# Editing a minibinder against pleckstrin homology domain-containing family J member 1

The target is pleckstrin homology domain-containing family J member 1 from Arachnida, possibly represented here by a single domain.

Target sequence: MRFNEKELCLYSSGPAIKEGRIHHKNPNAGFREGFKERWFKLRGNLLFYYRVNEFGGVHHKEPVGCLVIELCRVQREDESGLGFAFSICFDSDLDKKHFLMCSNQRQCDEWVDVLSECSYQNQKNKLMDLKNQIMDITGTDPLTSYSYQTK

Starting minibinder, 92 residues: DLEELEKEFEEMAKSVNELAKNANSEEMAILALKMAEIAEQMAEMVRVARIARSSGSSSSSSSSSSSVFRFIEKFRELLELVREIIEVIRSQ

Modelled complex:
Amino acid sequence: MRFNEKELCLYSSGPAIKEGRIHHKNPNAGFREGFKERWFKLRGNLLFYYRVNEFGGVHHKEPVGCLVIELCRVQREDESGLGFAFSICFDSDLDKKHFLMCSNQRQCDEWVDVLSECSYQNQKNKLMDLKNQIMDITGTDPLTSYSYQTK
Amino acid sequence: DLEELEKEFEEMAKSVNELAKNANSEEMAILALKMAEIAEQMAEMVRVARIARSSGSSSSSSSSSSSVFRFIEKFRELLELVREIIEVIRSQ
């Protein structure tokens, strides 16, 4: 239910912060369904993933799914036995992890950093926008400079 | 510590909700309520991180410690931004 709107599919075709091939194990996958190769695309705080055909092609307007990178933990899985892997765990389902296997340490580190920062950066941007709106209404900069107001 | 951060964001959300009740304009009240909602979301993110650390940290101790430290540093930065905004609101 995370991405059942045509608007999400259209949004997925826009510019990405980062994209690339990662092997993904969905927590709901059956015992014999190991990792699947997917094309992942991060745009804003939405992490889309797509099928990769046998020739390495991707249909960028047809995502298979989308993970909303909010209320989640992105964590390196260095001791997992999966090589260069990280996981994403959502607060609504803390016992289930999405496992993602990268091809090298640098790719893994880059994905973890980007996914961690997109959530932080999104909240920071909201705060800065709100601060500016409040300051525009209040005109506080001149009064704050003189420090004659109660604090 | 994650538990302390969670409580600080929750306390700030409560403070901003009280400021919203006493706002001098409807426009200001709406912005203060949005601020409270953001602070509550941050508290929830910290709670999820605390819970995830408890359930997952036993499998990768050194990596988990580094990730937790980075998370705490970033969210303390956000906490300071929240404090700054609250002081502007309170000065009204």

The starting site is a helical stretch of the target from Y120 to T138. Binder helices 2 and 3 cover its hydrophobic L127, L130, I134 and I137, while binder E77 and E84 form salt bridges with target K124 and K131, respectively. All structures and outcomes here are predicted rather than measured, and real binding may differ.

## 1. S60→G and L81→V

With binder edits S60→G and L81→V, the candidate ranks about level with the starting design, which remains the working design. The smaller valine still meets target L127 and M128, and loop position 60 makes no lasting contact either way. The pose shifts, bringing binder I51 against target E7 and breaking the salt bridge from binder E77 to target K124.

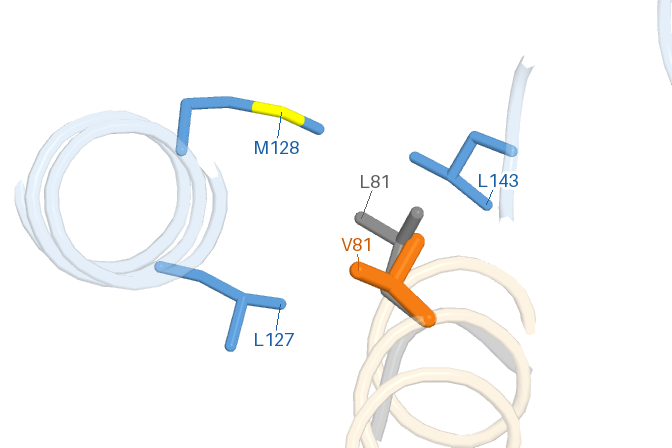
L81→V near target L127 and M128, with the old binder overlaid on the new pose (old side chain gray, new orange, target residues blue). Throughout, dashed lines are the polar contacts of just the one model drawn; a bond that most other predictions lack is treated as absent in the text.

## 2. S60→Y and S91→A

S60→Y with S91→A is computed to be neutral, and neither is kept. The tyrosine reaches target C66, while binder position 91 stays out of contact. The pose shifts and again loses the salt bridge to target K124.

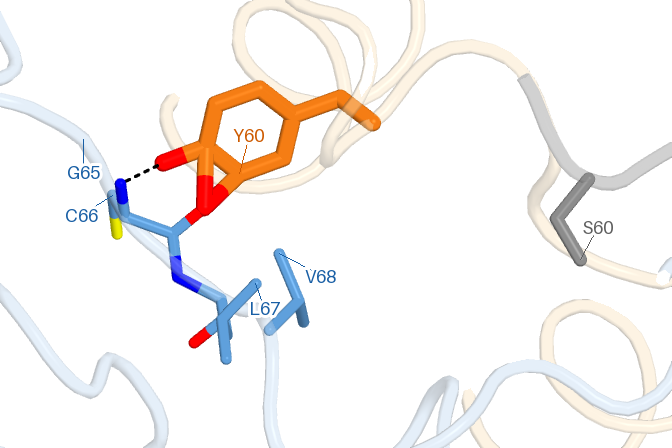
S60→Y beside target G65 to V68, with the old binder overlaid on the new pose.

## 3. V68→F and F75→Y

The candidate carrying V68→F and F75→Y ranks better and becomes the working design. On helix 3, F75 has no stable partner, whereas Y75 rests against target E70 and hydrogen-bonds to it. Binder position 68 stays unengaged. The added hydroxyl plausibly helps, but the edits are not separated, and a shift in pose also brings helix 2 against target N4 and E7.

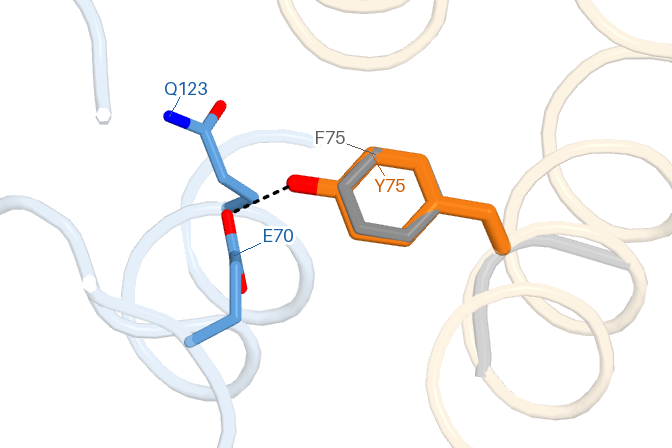
F75→Y near target E70 and Q123, with the old binder overlaid on the new pose.

## 4. E44→H and V48→S

E44→H and V48→S leave the ranking essentially unchanged and are dropped. On helix 2, histidine loses the glutamate's hydrogen bond to target Y11. Serine supplies one instead and retains the valine's contacts with target Y11 and L46, so the changes may offset each other.

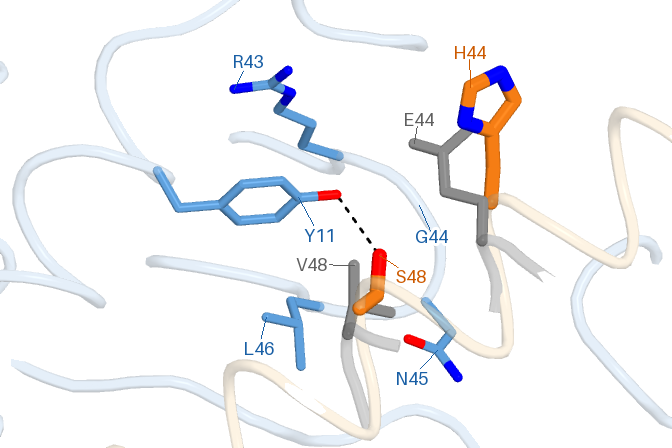
V48→S and E44→H near target Y11 and L46.

## 5. V48→G and E84→R

Together, V48→G and E84→R rank far better, and both enter the working design. On helix 3, position 84 trades its salt bridge with target K131 for packing against target L143 and Y146 and a hydrogen bond to S145. Arginine's long aliphatic stem may suit this patch.

Glycine gives up the valine's packing on target Y11 and L46, but may let helix 2 sit closer: binder M45 gains a backbone hydrogen bond to target N45. Neither edit can be credited alone, and the gain comes despite binder Y75 losing its bond to target E70.

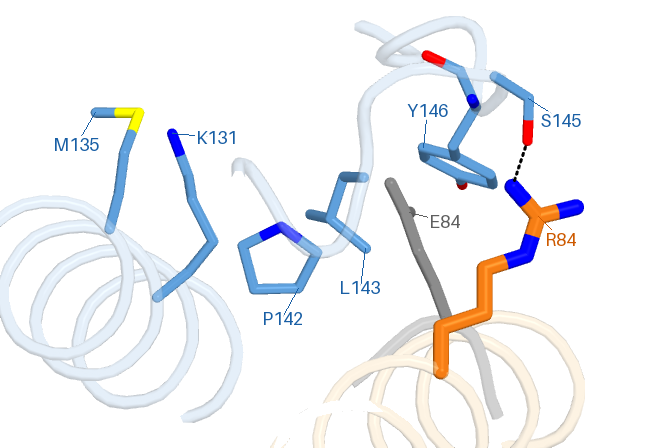
E84→R among target K131, L143, S145 and Y146.

## 6. F71→V and Y75→Q

F71→V with Y75→Q is computed to be strongly unfavorable, so the working design stands. Valine keeps contact with target E70 and adds L71, but glutamine loses the tyrosine's packing against target Y120. Binder E77 also loses its links to target K124 and Y146, suggesting that one or both aromatic rings help seat helix 3.

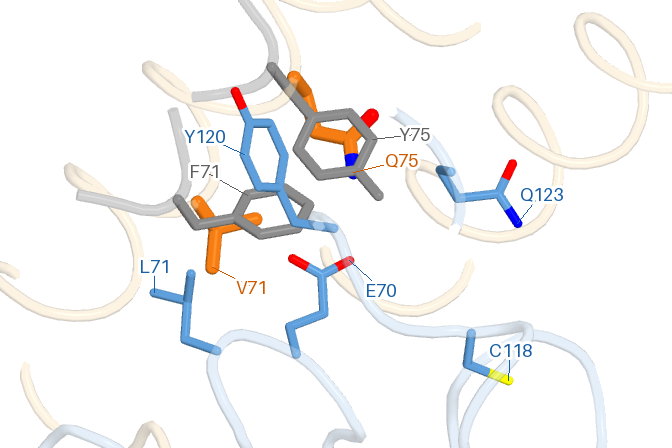
F71→V and Y75→Q near target E70, L71 and Y120.

## 7. L33→R and S60→Y

A candidate with L33→R and S60→Y ranks about the same and is set aside. Position 33 has no persistent target contact before or after. Unlike serine, the loop tyrosine lies against target P27 and H98, with no evident benefit.

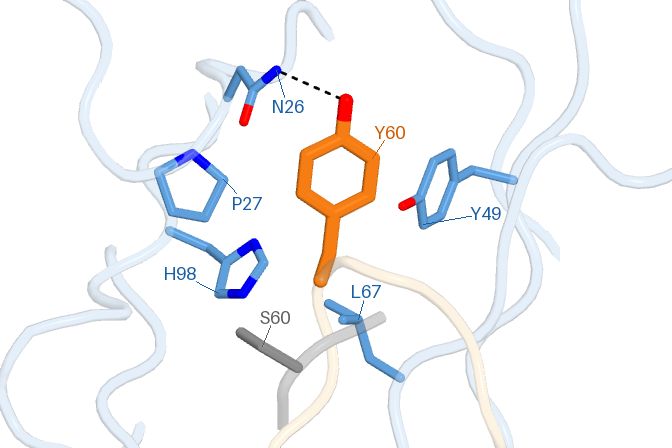
S60→Y near target P27 and H98.

## 8. S55→A, S62→I and R84→M

The combination of S55→A, S62→I and R84→M is computed to be favorable and is carried forward. Alanine keeps contact with target L8 and adds E5, while position 62 moves from target V68 to L8, a natural partner for isoleucine. Methionine loses the hydrogen bond to target S145 but packs against L143, S145 and Y146, so a positive charge appears dispensable there.

Binder S61 and S63 also gain backbone hydrogen bonds with the backbone of target C66, tying the loop to a strand. Each edit's share of the gain is unresolved.

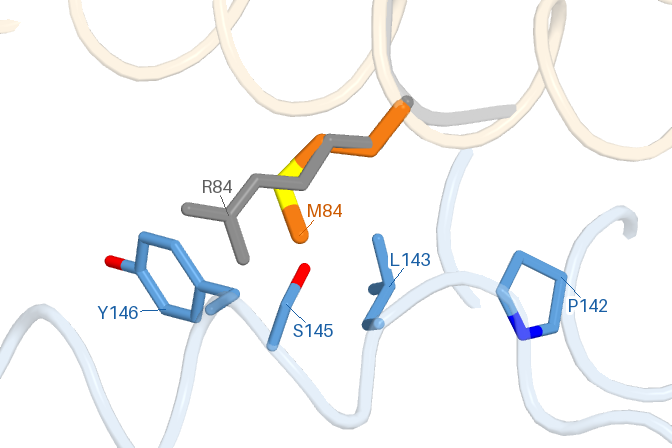
R84→M beside target L143, S145 and Y146.

## 9. I38→Y and R50→L

With I38→Y and R50→L, the candidate ranks worse and is discarded. The bulkier tyrosine on helix 2 hydrogen-bonds to the backbone of target Q123 but loses the isoleucine's contact with L130. Leucine removes the salt bridge to target E7. Disturbed hydrophobic packing, the missing charge pair or both could be responsible.

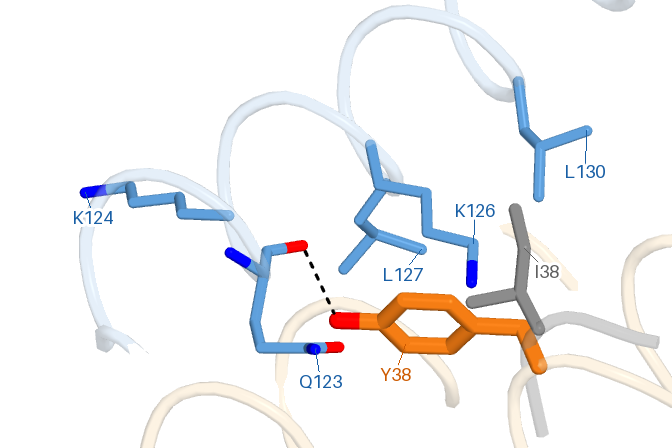
I38→Y among target Q123, K126, L127 and L130.

## 10. N22→K, M45→R and S64→G

N22→K, M45→R and S64→G are jointly computed to be unfavorable and are not kept. Position 22 on helix 1 stays outside the interface. Arginine preserves the backbone bond to target N45 but leaves G44 for C118 and Q123, while glycine only grazes target V68, where serine packs. Hydrogen bonds to target S92 and Y146 disappear elsewhere. A more flexible loop or a poorly accommodated charge may explain the decline.

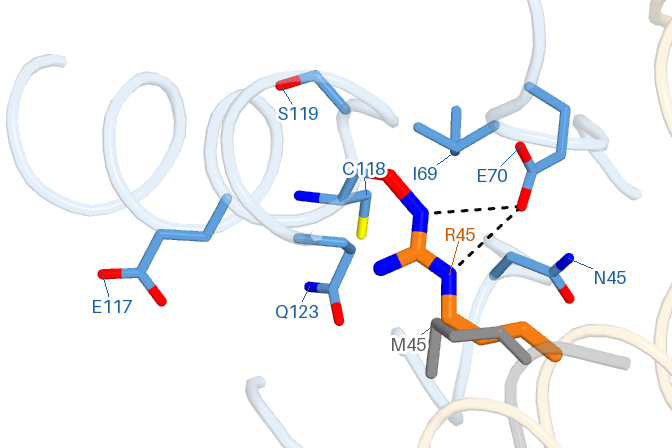
M45→R near target N45, C118 and Q123.

## 11. E27→S and L78→K

E27→S with L78→K ranks far worse, leaving the working design unchanged. Serine retains little of the glutamate's contact with target I137. Lysine replaces a leucine lying against target Y120 and K124, and meets Y120 and L127 instead. Its charge probably fits poorly beside a hydrophobic surface and another lysine, although the edit is not isolated. Neighboring binder E77 loses its bonds to target K124 and Y146.

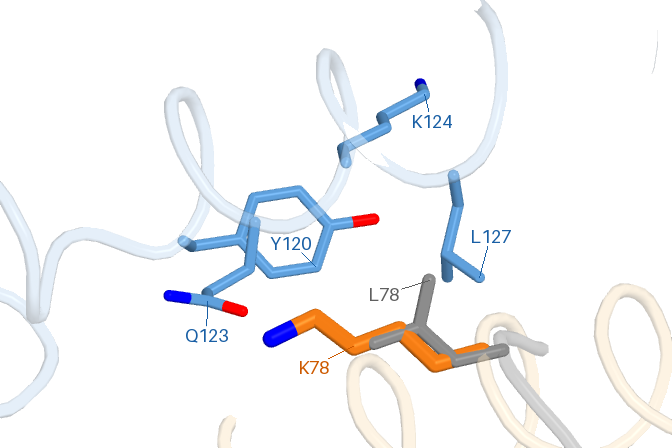
L78→K among target Y120, K124 and L127.

## 12. Y75→H and M84→P

The candidate with Y75→H and M84→P ranks worse and is dropped. Position 75 makes only marginal contact before and after. Proline keeps target L143 but loses S145 and Y146. Lacking a backbone amide hydrogen, it may also distort helix 3, consistent with the loss of binder E77's salt bridge.

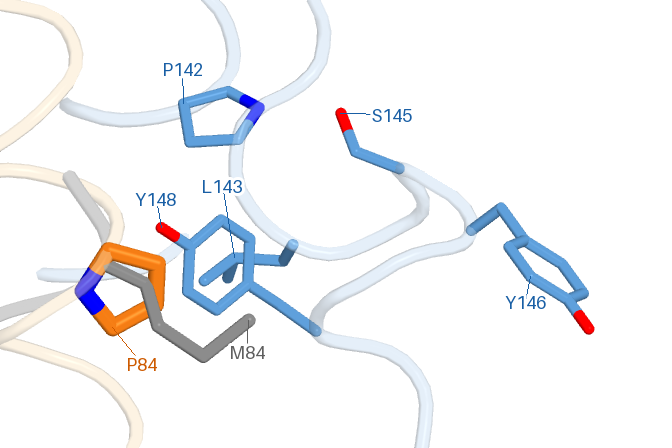
M84→P near target L143, S145 and Y146.

## 13. E44→Y and A55→K

Pairing E44→Y with A55→K is computed to be unfavorable, and neither is retained. Tyrosine preserves the hydrogen bond to target Y11 and adds packing. Lysine loses the alanine's contact with target L8 and only brushes E5. Binder I62 also leaves target L8, and binder S63 loses its backbone bond to target C66, suggesting that a long, charged residue at 55 unsettles the loop.

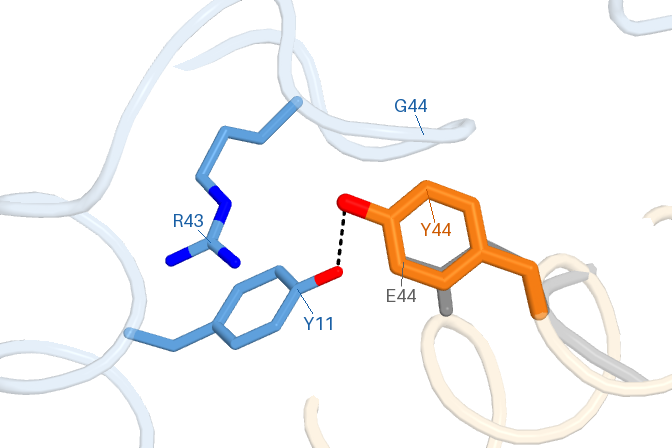
E44→Y beside target Y11, R43 and G44.

## 14. S63→T, L78→F and Q92→L

S63→T, L78→F and Q92→L together rank level with the working design, which stays. Threonine preserves the serine's backbone pairing with target C66 and V68. Phenylalanine keeps target Y120 and K124 and adds Q123 and L127, so a larger nonpolar residue seems tolerated. The terminal leucine largely loses target T138, and helix 2 sheds some contacts, perhaps offsetting the additions.

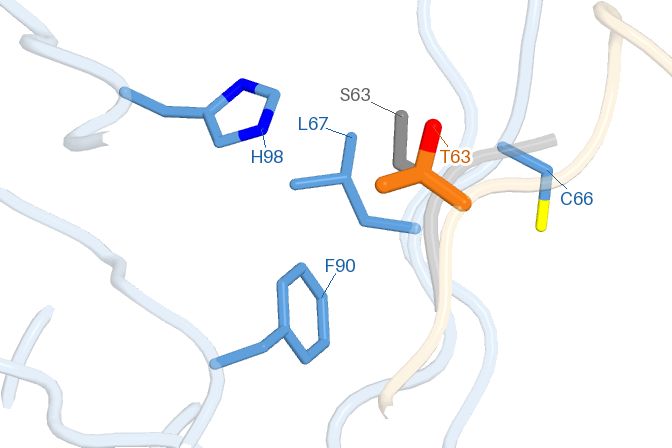
S63→T near target C66, L67 and F90.

## 15. M42→H and K74→Q

The computed effect of M42→H with K74→Q is neutral, and the pair is set aside. Histidine exchanges the methionine's packing on target L127 for a hydrogen bond to Q123. Glutamine keeps target Y120 but loses L71. The new polar contact may compensate for the lost packing.

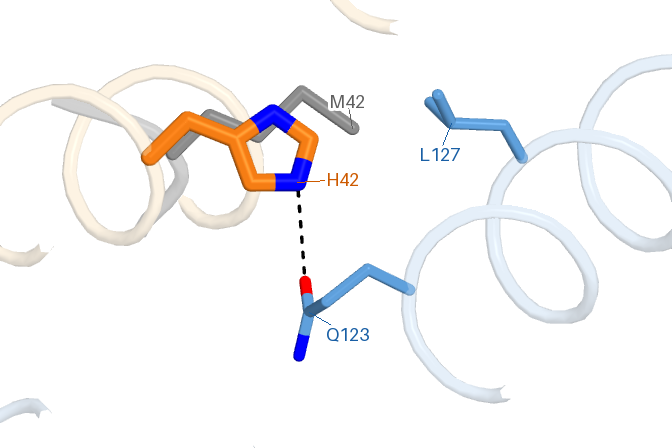
M42→H beside target Q123 and L127.

## 16. E77→G, E80→L and I89→T

With E77→G, E80→L and I89→T, the candidate ranks far worse and is discarded. Glycine removes the hydrogen bonds to target Y120 and Y146 and the salt bridge to K124, and may destabilize helix 3. Leucine loses only a faint contact with target Q149, while threonine retains little of the isoleucine's packing on target I134. The lost polar network is a likely contributor, though the other edits may share the cost.

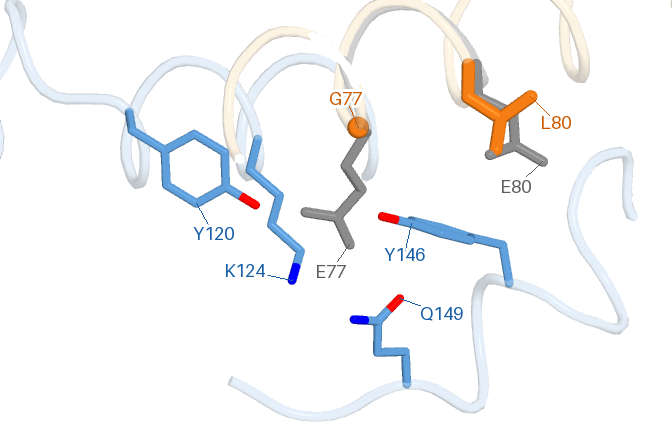
E77→G and E80→L near target Y120, K124, Y146 and Q149.

## The final design and what the target favors

Candidate 8 is the best overall. It ranks far better than the start, has a confidently predicted interface, and carries V48→G, S55→A, S62→I, V68→F, F75→Y and E84→M.

Final sequence: DLEELEKEFEEMAKSVNELAKNANSEEMAILALKMAEIAEQMAEMVRGARIARSAGSSSSSISSSSSFFRFIEKYRELLELVRMIIEVIRSQ

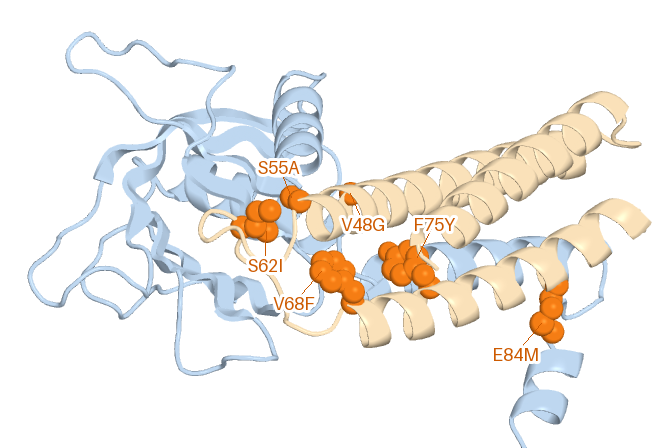
The final complex, with the target pale blue, the binder pale orange and side chains that differ from the start as orange spheres.

Because every candidate combines edits, preferences at single positions are inferences. The predictions favor a hydrophobic binder face, including L31, M35, I38, L81, I85 and I89, over target L127, L130 and I134. Beside it, they favor leucine or phenylalanine at binder position 78 and a long side chain at 84, such as methionine or arginine, reaching target L143 and Y146. They also favor keeping the binder's aromatic F71 and Y75, and glutamate at 77 to link target Y120, K124 and Y146, although candidates 1 and 2 lose its salt bridge at no net cost.

Around target E7, L8 and Y11, the predictions favor small binder residues at 48 and 55, arginine at 50 and a nonpolar residue at 62, with the loop backbone paired to target C66 and V68. They weigh against candidates with lysine at 55 or 78, arginine at 45, tyrosine at 38, glycine at 77 or proline at 84.